User: What chemical problem does this site on the DUF2922 domain-containing protein from Isachenkonia alkalipeptolytica pose for a nanobody?

Target: MPRLEMNFINSEGSRTRLSMNDAREDLTGNEVKNAMETIIDQDVFDFTQAQSARLVRTTYEDIDLPVE

Starting nanobody: QVQLQESGGGLVQAGGSLTLSCAVSGLTFSTYAMGWFRQAPGKEREFVAAITSRRGNTYYTDSVKGRFTISRDNAKNTVFLQMNSLKPEDTAVYYCAALKSLLRLIVQGRDSAAYWGQGTQVTVSS

In silico complex, binder last:
Amino acid sequence: MPRLEMNFINSEGSRTRLSMNDAREDLTGNEVKNAMETIIDQDVFDFTQAQSARLVRTTYEDIDLPVE
Amino acid sequence: QVQLQESGGGLVQAGGSLTLSCAVSGLTFSTYAMGWFRQAPGKEREFVAAITSRRGNTYYTDSVKGRFTISRDNAKNTVFLQMNSLKPEDTAVYYCAALKSLLRLIVQGRDSAAYWGQGTQVTVSS
Repeated sequence: MPRLEMNFINSEGSRTRLSMNDAREDLTGNEVKNAMETIIDQDVFDFTQAQSARLVRTTYEDIDLPVE
Repeated sequence: QVQLQESGGGLVQAGGSLTLSCAVSGLTFSTYAMGWFRQAPGKEREFVAAITSRRGNTYYTDSVKGRFTISRDNAKNTVFLQMNSLKPEDTAVYYCAALKSLLRLIVQGRDSAAYWGQGTQVTVSS
């Protein structure tokens, strides 16, 4: 499950990033914009602008340890 | 005590229209995002439409885009669902909901209702 990272601008021009784990794999740009506008609409964080966003996927690779 | 009461369901022929209403009491309506969900027999309840509290932004599931319109009247504590061009696959019990987290619904796909209505049956015959 990817992590959604969302970057906002507040009323003072400062940048803030919020993240949500367990994002849907099929999120569209419009859905992400809608999510960010939902956060702004709640007016909890003094955000005025949705700046940018990304989905972050983690992959894991097993590393074989040497045997002695 | 919070109450959500749907009305406007019924039997309609394919291609027809219905307007659902949901009267809300016992909460500060203007601060809640509101949604409509539906459940067809043998299926899980699914998201249909939502509207945010402050800006009135709207979101729809793909199968109803262009046919359904959600709206709200904060002065009357009422949310509406205008359903046009109805199809037999729209047949379901429709539920009004006050959303706890529209954000989680959008991003994680999880049911996020704080309060549910009792449901109203919509039946579309062909």

Reply: It mixes hydrophobic side chains, which favor burial, with acidic ones, which need water or polar partners. All structures and binding changes here are computed, with each variant judged by how a model rates its interface. Numbering is sequential along each chain; below, residues numbered under 50 are the target's and the rest are the nanobody's.

User: What do T52S and I106V do?

Reply: T52 in CDR2 grazes target T38 and D41. I106 in CDR3 packs against helical E31, N34 and A35, and its backbone hydrogen-bonds to R24. The variant scores below the parent sequence, with no reliable pose. Each mutation removes a methyl group, possibly loosening the fit.

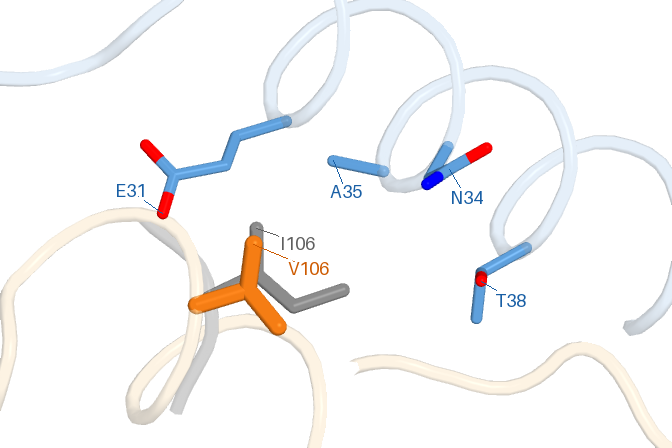
I106V beside target E31, N34, A35 and T38, with the old side chain gray, the new orange and the target blue. In every panel, a dashed line is a polar contact in that particular model; only those that persist from model to model count as bonds in the text.

User: And R55V with Q108E?

Reply: R55 packs against and backbone-bonds to target D41, while Q108 rests on M20 and hydrogen-bonds to N21's backbone. The predicted effect is strongly negative, and the placement is uncertain. Glutamate lacks glutamine's hydrogen-bond donor and might repel nearby D22.

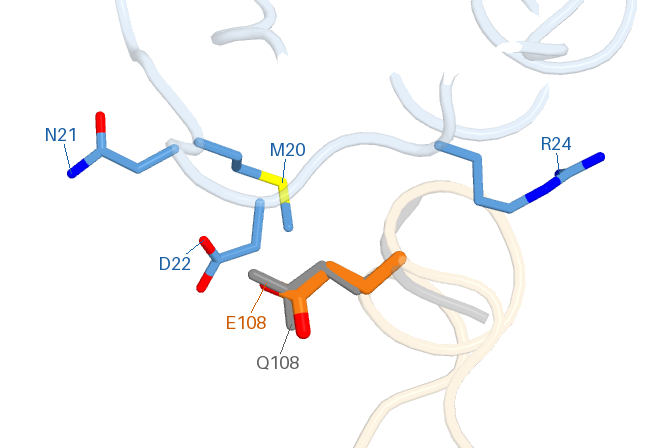
Q108E beside target M20, N21, D22 and R24.

User: What about R104F, L105D and Q108G?

Reply: In CDR3, R104 brushes target M20, L105 has no lasting contact, and Q108 holds M20 and N21. This is expected to be a much weaker binder. No dependable pose emerges; losing Q108's amide or adding a charge near an acidic surface could contribute.

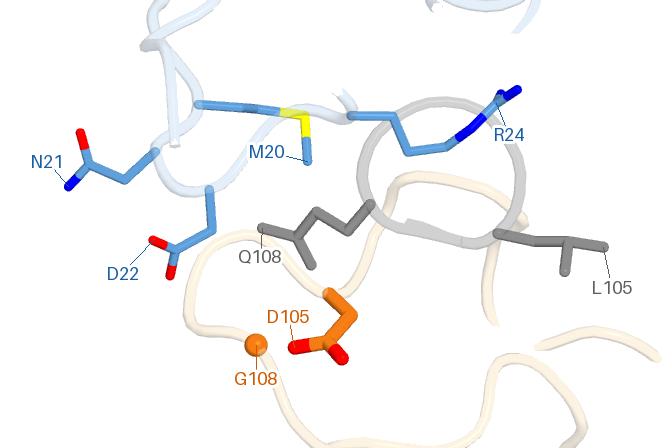
Q108G and L105D overlaid on the parent pose, with target M20, N21, D22 and R24.

User: How do T52N, R54A and R55N fare?

Reply: T52 lightly touches the target, both arginines engage D41, and R54 forms a salt bridge with D43. The mutations are predicted to impair binding. N55 hydrogen-bonds to D41, but N52 and A54 make no steady contact, so the lost charge pairing is a likely cost.

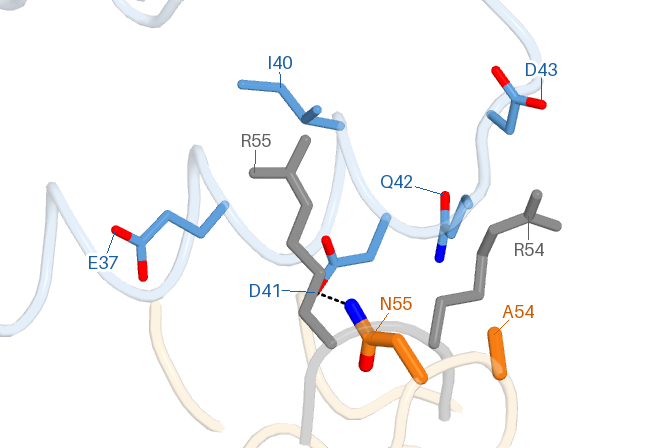
R55N and R54A beside target E37, I40, D41, Q42 and D43.

User: What about R104Y and G109A?

Reply: R104 and G109 only skim target M20 and R24, respectively. The variant scores far below the parent sequence and has no trustworthy pose. Such faint contacts don't explain the drop.

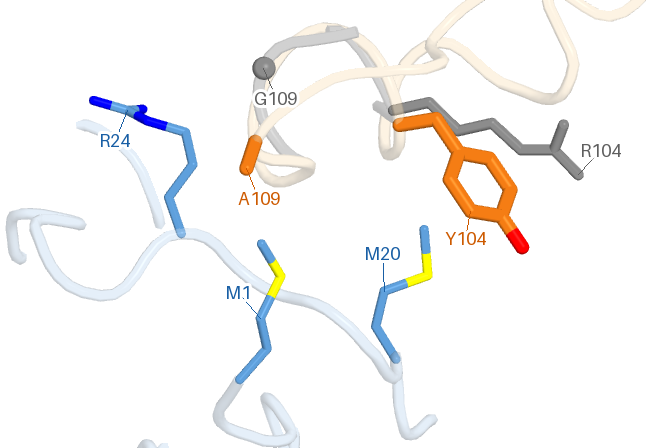
R104Y and G109A beside target M1, M20 and R24.

User: And R54L, V107I and G109V?

Reply: R54 pairs with target D43, and G109 skims R24. V107 nestles against L4, M20 and A23, bonding backbone to backbone with R24. Predicted binding is greatly impaired, with no clear pose. Leucine cannot form the salt bridge, and added bulk may crowd CDR3.

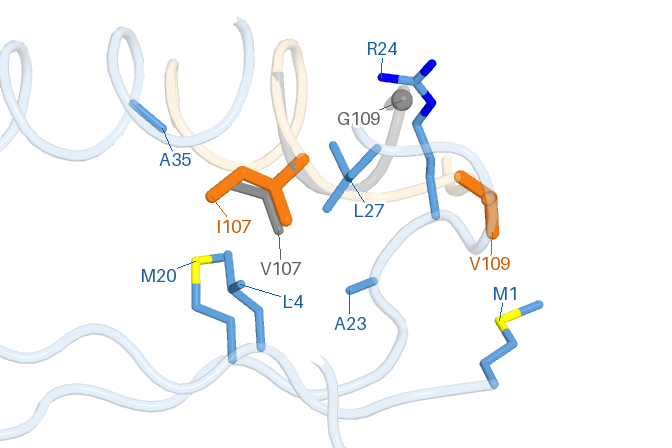
V107I and G109V beside target M1, L4, M20, A23, R24, L27 and A35.

User: What do T52Y and R54S do?

Reply: T52 lies lightly against target T38 and D41, and R54 engages D41 and D43. A much weaker binder is expected, and the model cannot place it confidently. Tyrosine may not fit, and serine gives up the charge.

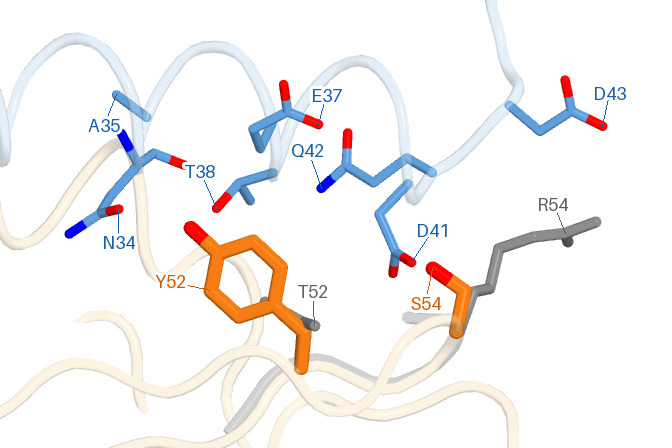
T52Y and R54S overlaid on the parent pose, with target N34, A35, E37, T38, D41, Q42 and D43.

User: How about V107G and Q108N?

Reply: These neighbors both cover target M20 and bond to the adjoining loop's backbone. The predicted effect is sharply negative, leaving the pose unresolved. Glycine probably sacrifices hydrophobic packing, while asparagine shortens the amide's reach.

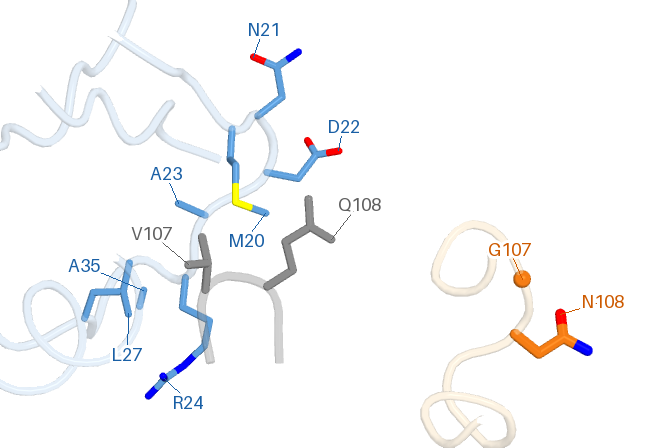
V107G and Q108N overlaid on the parent pose, with target M20, N21, D22, A23, R24, L27 and A35.

User: What about R55L, T58P and Y59T?

Reply: In CDR2, R55 contacts target D41, T58 has no steady partner, and Y59 packs against N34. The variant scores above the parent sequence and replaces it. L55 and T59 keep those contacts, and P58 grazes N34. T52 now packs against T38, and R54 gains a hydrogen bond to I40's backbone. The loop may seat better, though no single mutation can be credited.

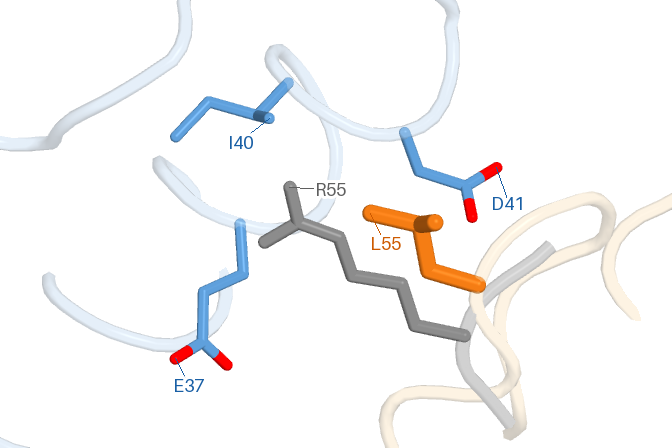
R55L beside target E37, I40 and D41.

User: And T52K with R54W?

Reply: T52 now packs against target T38 and hydrogen-bonds to D41; R54 bonds to the I40 and D41 backbones and pairs with D43. The mutations are predicted to impair binding severely, and no credible pose appears. Both likely disrupt this polar network.

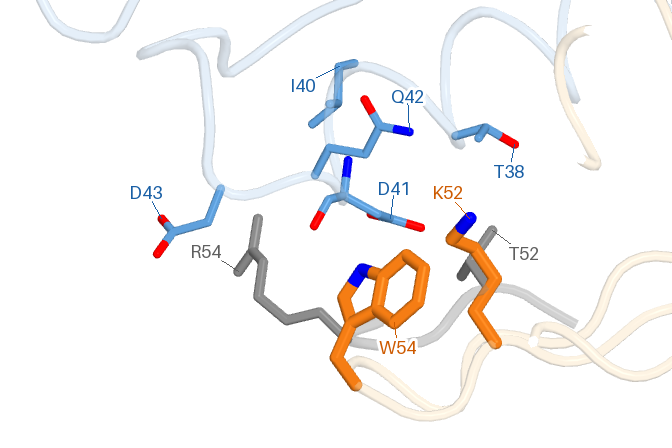
R54W and T52K beside target T38, I40, D41, Q42 and D43.

User: How do V107I, Q108F and G109F fare?

Reply: This stretch lies along target L4, M20, N21, A23 and R24. The variant scores far lower, without a settled pose. Three larger residues may overfill the space, and phenylalanine cannot replace Q108's hydrogen bond.

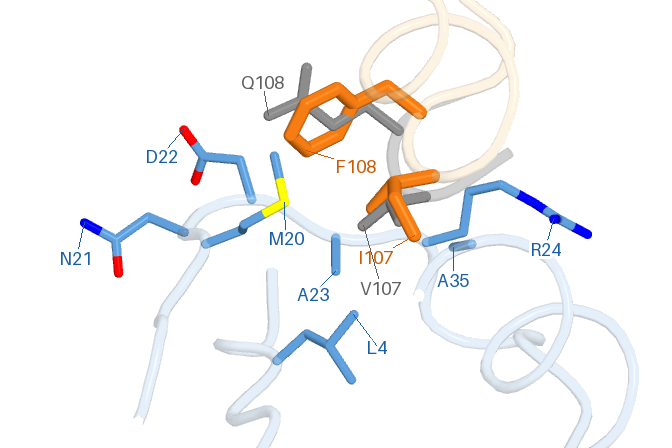
V107I and Q108F beside target L4, M20, N21, D22, A23, R24 and A35.

User: What about R54Q, L55F and Q108N?

Reply: R54 and L55 grip target D41, R54 also binds D43, and Q108 contacts M20 and N21. The predicted effect is strongly negative. Q54 merely brushes Q42, F55 packs against D41 and D43 without the backbone bond, and T52 leaves T38. N108 bonds to the N21 and D22 backbones but loses M20. The new contacts apparently cannot offset the losses.

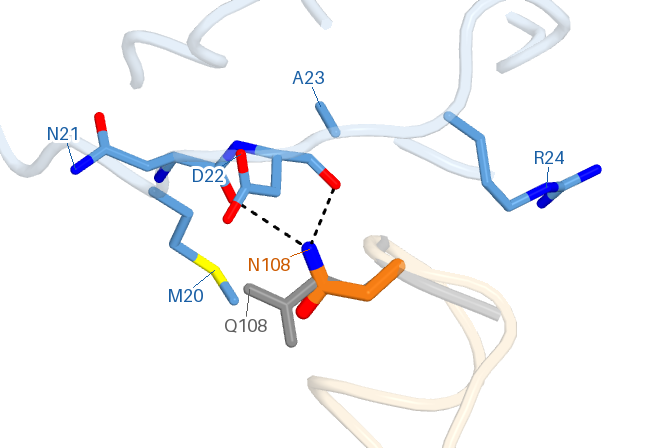
Q108N beside target M20, N21, D22, A23 and R24.

User: And S53K, R54G and L55K?

Reply: All three original residues hydrogen-bond to target D41, S53 through both backbone and side chain. This is expected to be a far weaker binder, with no convincing pose. Extra lysines seem unable to substitute for precisely placed bonds.

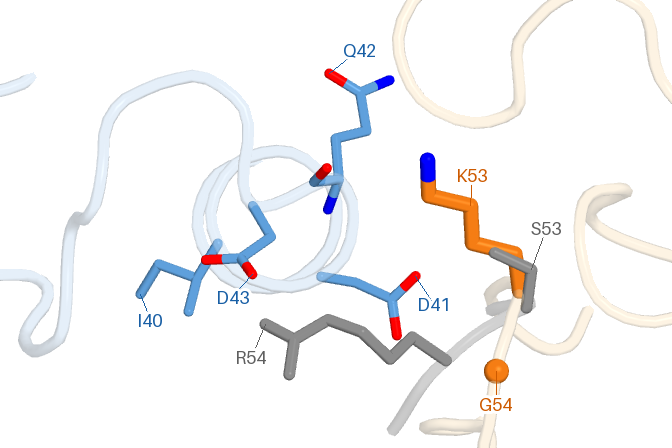
R54G and S53K overlaid on the parent pose, with target I40, D41, Q42 and D43.

User: What do N57K and L103F do?

Reply: N57 packs against target E37, and L103 against M20, A35 and I39. The pair is predicted to improve binding and joins the parent sequence. F103 keeps those partners and reaches M6, while K57 only grazes E37 and V107 loses M20. The ring plausibly fills the hydrophobic patch better, although lysine's charge could also help.

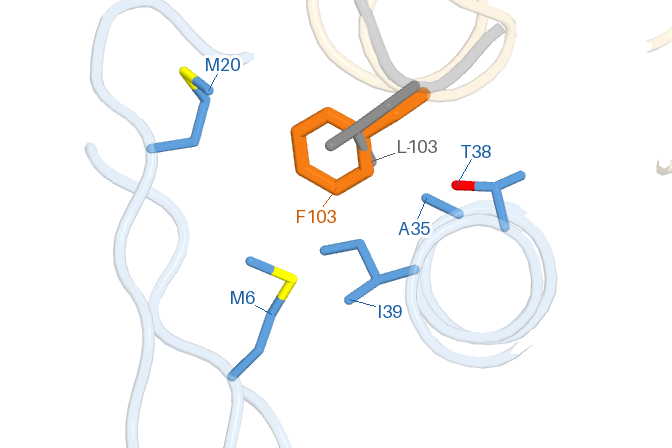
L103F beside target M6, M20, A35, T38 and I39.

User: How about S53K and G56T?

Reply: S53 hydrogen-bonds to target D41, which G56 just touches. The variant scores far below the parent sequence. T56 still grazes D41, but K53 has no stable contact, T52 loses T38 and its D41 bond, and R54's salt bridge disappears. Larger side chains may displace the loop.

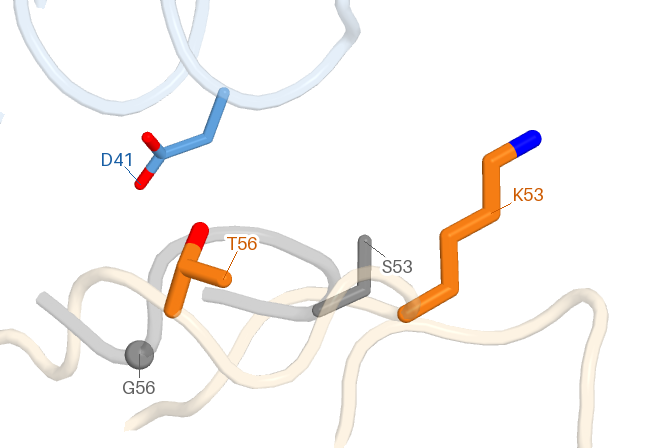
S53K and G56T beside target D41.

User: And R54K, L55K and F103L?

Reply: R54 binds target I40, D41 and D43, L55 contacts D41, and F103 covers M6, M20, A35 and I39. A much weaker binder is expected. Both lysines contact D41, K54 bonds to Q42's backbone, and V107 regains M20. However, the D43 salt bridge, the I40 bond, S53's side-chain bond and the M6 contact vanish, suggesting that positive charge alone is insufficient.

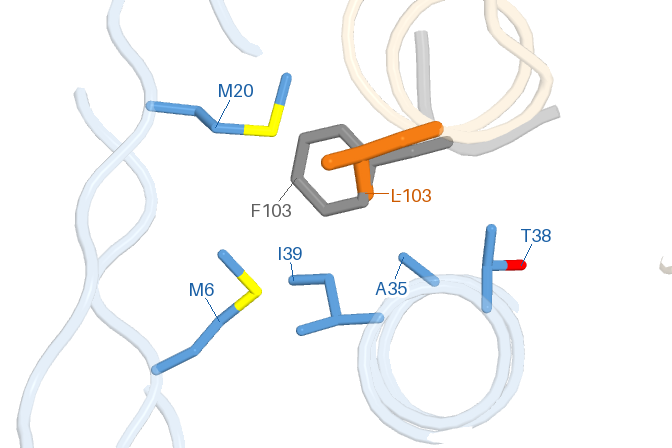
F103L beside target M6, M20, A35, T38 and I39.

User: Which design is best overall?

Reply: The one carrying R55L, N57K, T58P, Y59T and L103F. It scores far above the starting nanobody, with a moderately confident predicted interface.

Final sequence: QVQLQESGGGLVQAGGSLTLSCAVSGLTFSTYAMGWFRQAPGKEREFVAAITSRLGKPTYTDSVKGRFTISRDNAKNTVFLQMNSLKPEDTAVYYCAALKSLFRLIVQGRDSAAYWGQGTQVTVSS

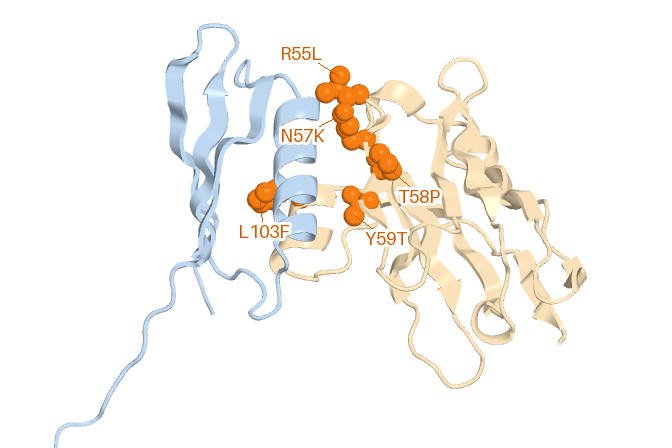
The final complex, with the target pale blue, the nanobody pale orange and mutated side chains as orange spheres.

User: What does this target want from a binder?

Reply: The predictions favor a CDR2 that surrounds target D41 with small hydroxyl residues at 52 and 53, arginine at 54 reaching D43, and leucine at 55, while T59 rests on N34. In CDR3, they favor hydrophobic packing: L102 on T38, F103 across M6, M20, A35 and I39, I106 on the helix, and V107 against L4 and A23. Q108's amide bonds to N21, and R110 pairs with D22.

They disfavor replacing R54 or Q108, enlarging 52, 53 or 109, and resizing 106 or 107. Every variant combines mutations, so these individual preferences remain inferences.